# Reshaping a nanobody against an E2F/DP winged-helix domain

Target, an E2F/DP family winged-helix DNA-binding domain-containing protein from Pterygota: MADNQQSRFEKSLGLLTIRFVSLLQKAKDGVLDLKIAADMLAVRQKRRIYDITNVLEGIGLIEKKSKNSIQWK

Starting nanobody: EVQLVESGGGLVRAGGSLRLSCAASLRDPDDFIFVAGWFRQDPGKEREFVAAILWVVGVTSYPDSVKGRFTISKDNARNAVYLQMNNLKPEDTAVYYCAVNGGRLRPLREADYWGQGTQVTVSS

The site is a largely hydrophobic helical surface, including target F9, L13, T17, I18, V55, L56 and I59, with loop residue L61 and strand residue W72 alongside. Numbering is sequential along each chain, with no antibody scheme.

All structures, and all verdicts on binding, are computed rather than measured. Each variant is built on and compared with the best so far, the working design. Mutations are always in the binder.

## G to D at position 58, V to I at 59, N to D at 101, L to G at 105

In CDR2, V59 rests on target L61 and W72; in CDR3, L105 covers target L13, D51 and V55. G58 and N101 make no steady contact. Is this set predicted to favour binding?

No, it is unfavourable. Binder I59 keeps both partners, but G105 only grazes the target, and binder V57 loses target T17 and V21. Removing leucine's hydrophobic bulk may be responsible, though no mutation is isolated.

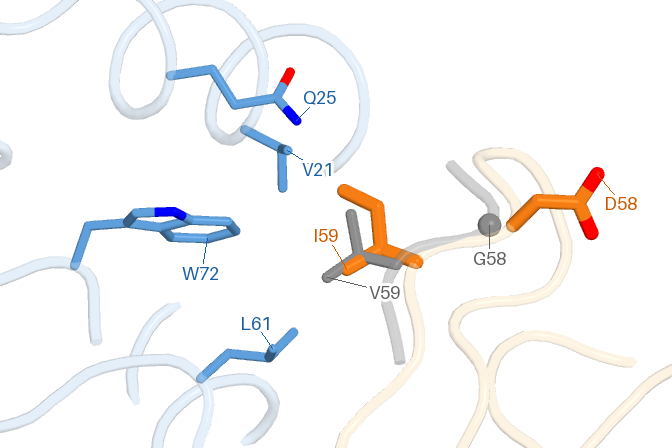
V to I at 59 and G to D at 58 near target V21, Q25, L61 and W72, with old side chains gray, new ones orange and target residues blue. These views use one predicted model apiece and draw its polar contacts as dashes; the description keeps to bonds found in a majority of the models.

## N to D at position 101

N101, in CDR3, has no lasting hold on the target. How is predicted binding affected by this mutation alone?

Positively, and this becomes the working design. D101 makes no steady contact either, and binder V35 loses target V55, so contacts do not explain the gain.

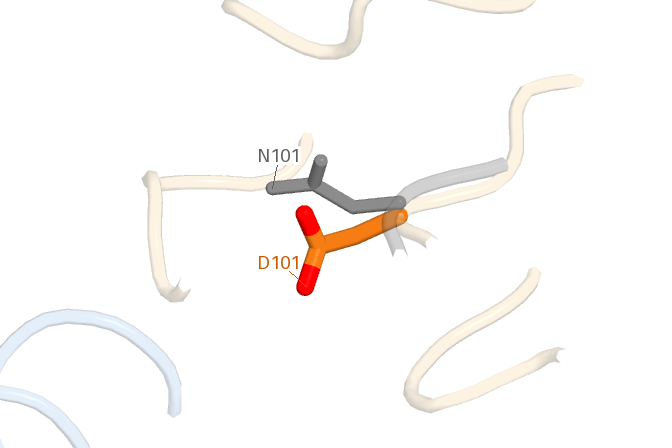
N to D at 101, with no target residue close enough to draw.

## D to A at position 30, L to Y at 54, V to M at 59, G to L at 103

CDR1's D30 hydrogen-bonds to target N4 and touches Q6. CDR2's L54 lies against target T17 and L56, V59 meets L61 and W72, and G103 skims F9 and L13. True or false: these mutations strengthen predicted binding.

False; it gets far weaker, and the binder cannot be placed reliably. Three larger side chains may crowd the interface.

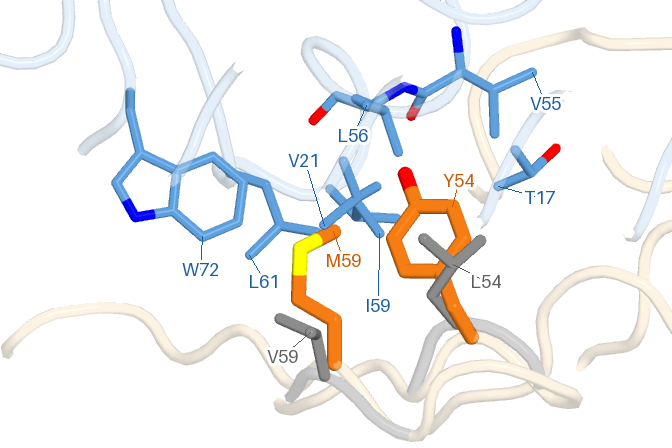
L to Y at 54 and V to M at 59, overlaid on the earlier pose near target T17, L56, L61 and W72.

## R to S at position 104

R104, in CDR3, has no steady target partner. Would this variant be a stronger or weaker candidate?

Weaker, the prediction says. S104 also lacks a partner, while binder V59 loses target W72. The effect may be indirect, through loop shape or charge.

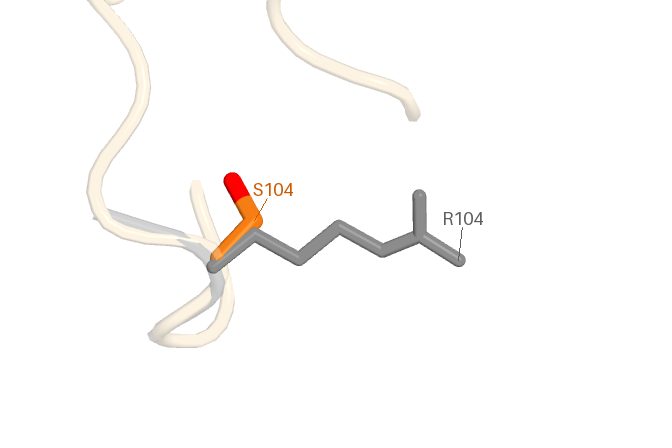
R to S at 104, with no target residue within drawing range.

## V to T at position 57, V to I at 59, D to V at 101, G to S at 103

V57 touches target T17, I18 and V21, and V59 touches L61 and W72. D101 has no steady contact, and G103 brushes target F9 and L13. Do these mutations hurt predicted binding?

No, they help, and all four enter the working design. T57 keeps only target I18, binder I59 retains both partners, and S103 settles against target F9. Binder V35 regains target V55 as L105 loses it. The F9 contact may contribute, but the credit belongs to the set.

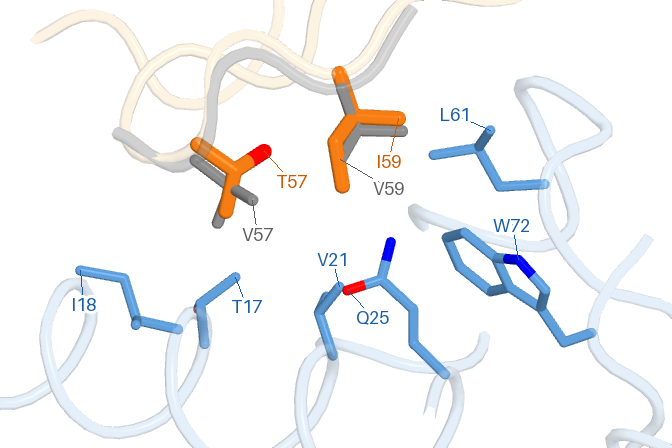
V to I at 59 and V to T at 57 near target T17, I18, V21, L61 and W72.

## I to D at position 59, L to A at 105, P to L at 107, L to Y at 108

Binder I59 covers target L61 and W72. In CDR3, L105 meets target L13 and D51, P107 skims N54 and G58, and L108 rests on target I59. Up, down or flat: predicted binding?

Far down, with no dependable pose. Putting a charge against hydrophobic neighbours and trimming L105 are both plausible costs.

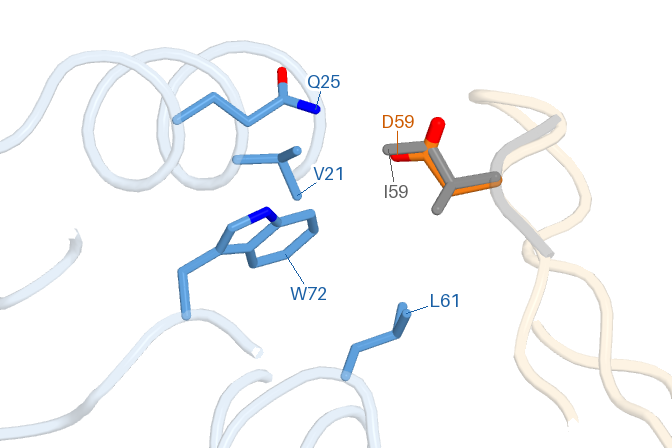
I to D at 59, overlaid on the earlier pose near target V21, Q25, L61 and W72.

## L to W at position 54, T to Y at 57, I to F at 59, P to H at 107

Binder L54 contacts target T17 and L56, T57 contacts I18, and binder I59 contacts L61 and W72. P107 brushes target N54 and G58. Is this a favourable change in the model?

No, strongly unfavourable. W54 adds target V21, L61 and W72, Y57 adds V21, and H107 leans on N54. However, binder F32, F34 and F49 lose target F9, T17 and I59, respectively. The large rings may gain local contact by displacing the rest of the binder.

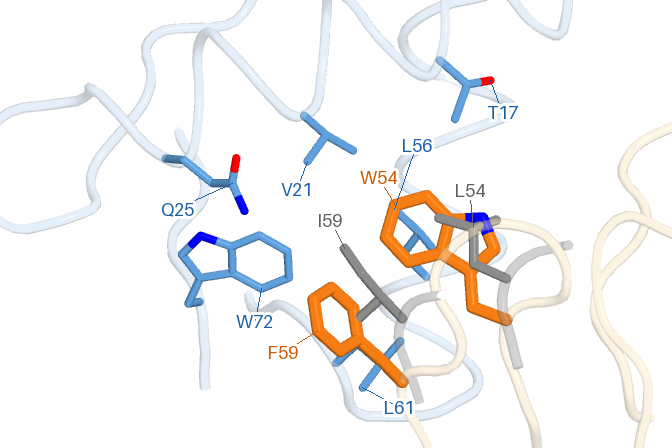
L to W at 54 and I to F at 59 near target T17, V21, L56, L61 and W72.

## F to L at position 32, F to L at 34, L to V at 54, S to P at 61

In CDR1, F32 covers target F9, E10 and L13, and F34 covers L13, T17 and V55. L54 meets target T17 and L56. CDR2's S61 touches target L61 and hydrogen-bonds to the backbone of target I59. How is computed binding affected?

Very negatively; no clear pose emerges. Three hydrophobic side chains shrink and proline cannot donate serine's hydrogen bond, any of which could matter.

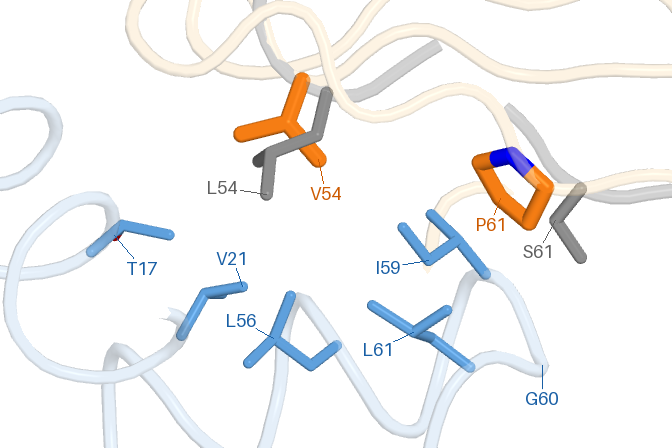
S to P at 61 and L to V at 54 near target T17, L56, I59 and L61.

## V to A at position 35, A to I at 52, I to V at 59, S to T at 103

CDR1's V35 touches target V55 and I59, and CDR2's A52 also touches target I59. Binder I59 meets target L61 and W72, and S103 meets F9. True or false: modelled binding strengthens.

False; it weakens greatly, and placement becomes uncertain. Valine at 59 served earlier designs, so suspicion falls more on the others, perhaps a gap at 35 or crowding at 52.

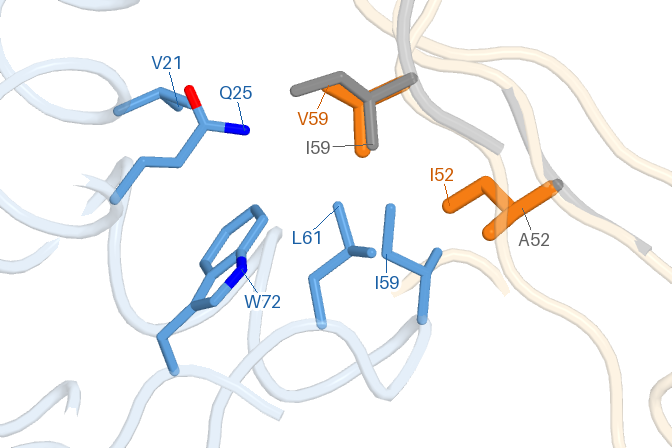
I to V at 59 and A to I at 52, overlaid on the earlier pose near target I59, L61 and W72.

## L to R at position 54, I to L at 59, S to W at 61, L to D at 108

L54 lies on target T17 and L56, and binder I59 on L61 and W72. S61 and L108 both engage target I59. Is this a stronger or weaker candidate?

Much weaker in the prediction, without a trustworthy pose. Two new charges probably suit this hydrophobic surface poorly, and serine's hydroxyl is gone.

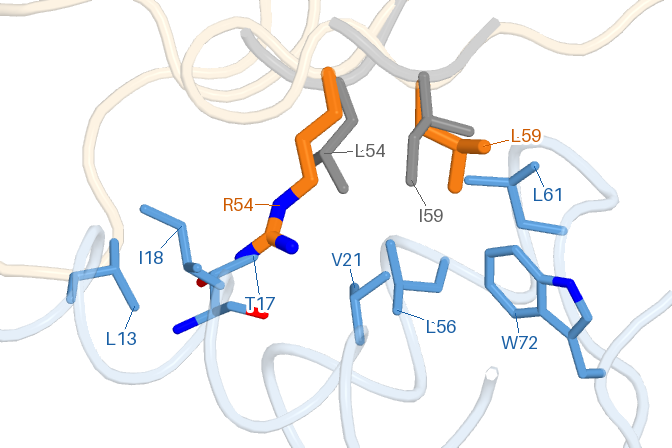
L to R at 54 and I to L at 59, overlaid on the earlier pose near target T17, L56, L61 and W72.

## L to Y at position 54, V to Q at 56, I to W at 59, L to R at 105

L54 touches target T17 and L56, and its CDR2 neighbour V56 touches G14, T17 and I18. Binder I59 meets target L61 and W72, and L105 meets L13 and D51. Does this hurt expected binding?

Yes, badly; the model finds no convincing arrangement. Arginine could in principle pair with target D51, but four larger, more polar side chains may disrupt the fit.

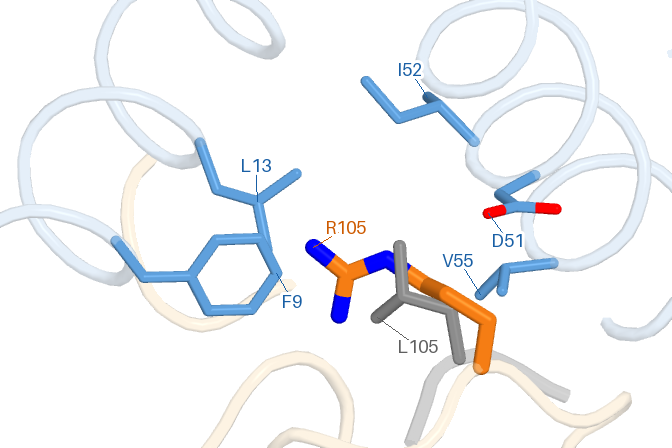
L to R at 105, overlaid on the earlier pose near target F9, L13, D51, I52 and V55.

## T to P at position 60

T60, in CDR2, just grazes target L61. Does predicted binding go up, down or stay flat?

About flat, so the working design stands. P60 grazes the same residue, and binder L54 gains contact with it. This side chain seems to contribute little.

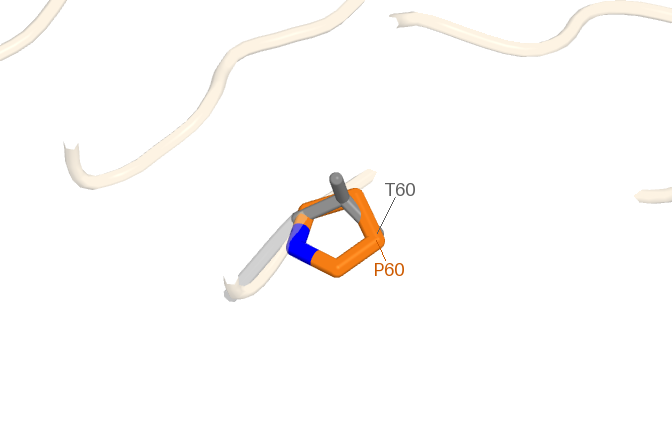
T to P at 60, with no target residue near enough to show.

## R to M at position 106

R106, in CDR3, brushes target V55. Is methionine predicted to be favourable?

It is roughly neutral and is not kept. M106 touches V55 just as lightly, so its hydrophobic side chain probably buries little.

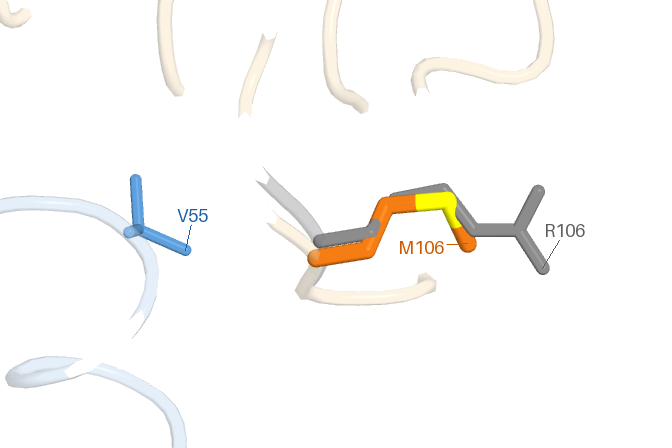
R to M at 106 beside target V55.

## F to Y at position 34

F34 lies across target L13, T17 and V55. How does adding a hydroxyl affect modelled binding?

It doesn't, really, and F34 stays. Y34 keeps those contacts and hydrogen-bonds to target T17, a bond that may only repay the cost of taking the hydroxyl out of water.

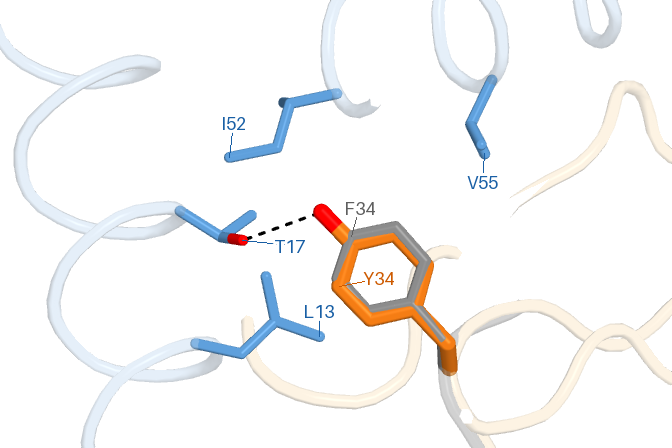
F to Y at 34 near target L13, T17, I52 and V55.

## F to L at position 32, F to Y at 34, T to S at 57, R to M at 106

F32 covers target F9, E10 and L13, and F34 covers L13, T17 and V55. T57 touches target I18, and R106 skims V55. True or false: predicted binding improves.

False; it gets weaker. L32 loses target L13, binder L54 and V56 both lose T17, and V56 also loses I18. Y34 and M106 were each neutral alone, which points toward the smaller side chains at 32 or 57.

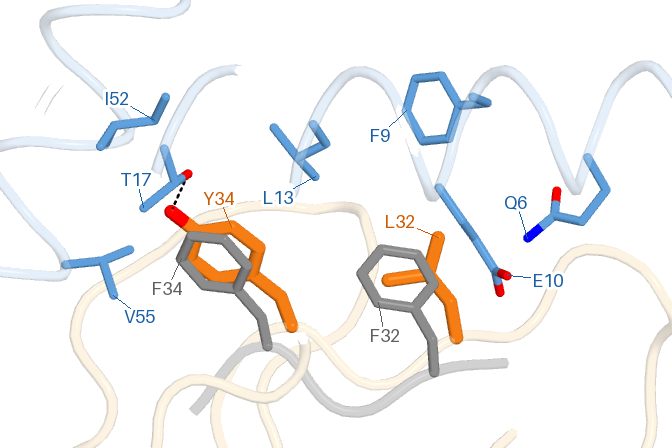
F to Y at 34 and F to L at 32 near target F9, E10, L13, T17 and V55.

## L to Q at position 54

L54 nestles against target T17 and L56. Would glutamine make a stronger or weaker candidate?

Far weaker, by prediction, with no reliable pose. Glutamine is similar in size but polar, so this single mutation suggests that the spot needs hydrophobic packing.

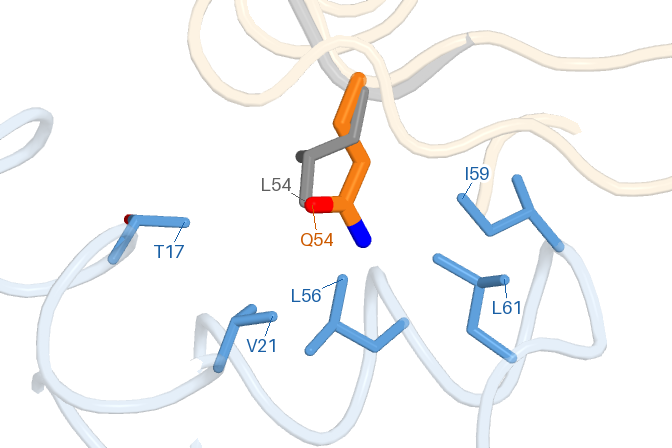
L to Q at 54, overlaid on the earlier pose near target T17, V21, L56, I59 and L61.

## L to I at position 54, I to V at 59, S to P at 61, R to N at 106

L54 meets target T17 and L56, and binder I59 meets L61 and W72. S61 hydrogen-bonds to target I59, and R106 brushes V55. Do these mutations hurt computed binding?

Yes, severely, leaving the pose unresolved. Isoleucine's different branching may fit poorly at 54, but proline at 61 is an equally plausible cause.

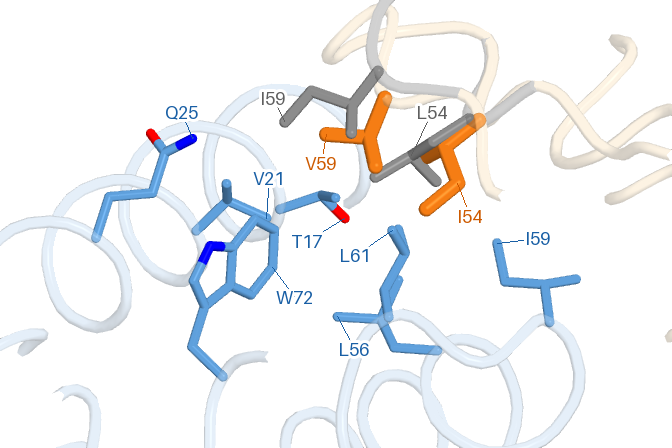
L to I at 54 and I to V at 59, overlaid on the earlier pose near target T17, L56, L61 and W72.

## V to N at position 101, S to G at 103, R to S at 104, E to D at 110

Of these CDR3 residues, only S103 steadily touches the target, at F9. Up, down or flat: expected binding?

Down. G103 barely reaches target F9, and the others still make no steady contact. The looser packing may matter, as may serine at 104, which was unfavourable alone.

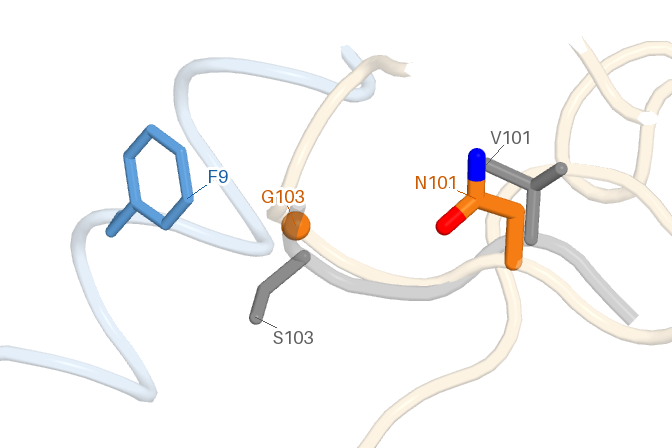
S to G at 103 and V to N at 101 near target F9.

## What this target wants

The best design overall carries T57, I59, V101 and S103. It is predicted to bind far better than the start, with a confidently modelled interface.

Its sequence: EVQLVESGGGLVRAGGSLRLSCAASLRDPDDFIFVAGWFRQDPGKEREFVAAILWVTGITSYPDSVKGRFTISKDNARNAVYLQMNNLKPEDTAVYYCAVVGSRLRPLREADYWGQGTQVTVSS

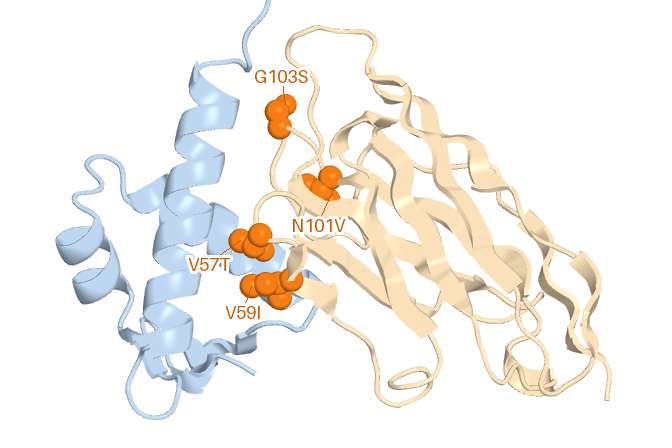
The final complex, with the target pale blue, the binder pale orange and side chains that differ from the start as orange spheres.

The predictions favour a closely fitted hydrophobic face. Leucine at binder 54, against target T17 and L56, has the clearest support: every variant replacing it fares far worse, though only glutamine is tested alone. Aromatic rings at binder 32 and 34 cover the target helix from F9 to T17, with tyrosine tolerated at 34.

Binder V35, F49, A52 and L108 surround target I59, while S61 hydrogen-bonds to its backbone. Binder V56 and T57 meet target I18, a branched hydrophobic residue at binder 59 covers target L61 and W72, and S103 and L105 reach target F9 and L13, respectively. Support for these comes from grouped mutations and modelled contacts.

Binder 60 and 106 tolerate the substitutions tried, whereas 101 and 104 matter without steady contact. The predictions favour keeping R104 and avoiding charges on the hydrophobic face, clusters of large rings in CDR2, and the trimming of well-packed side chains.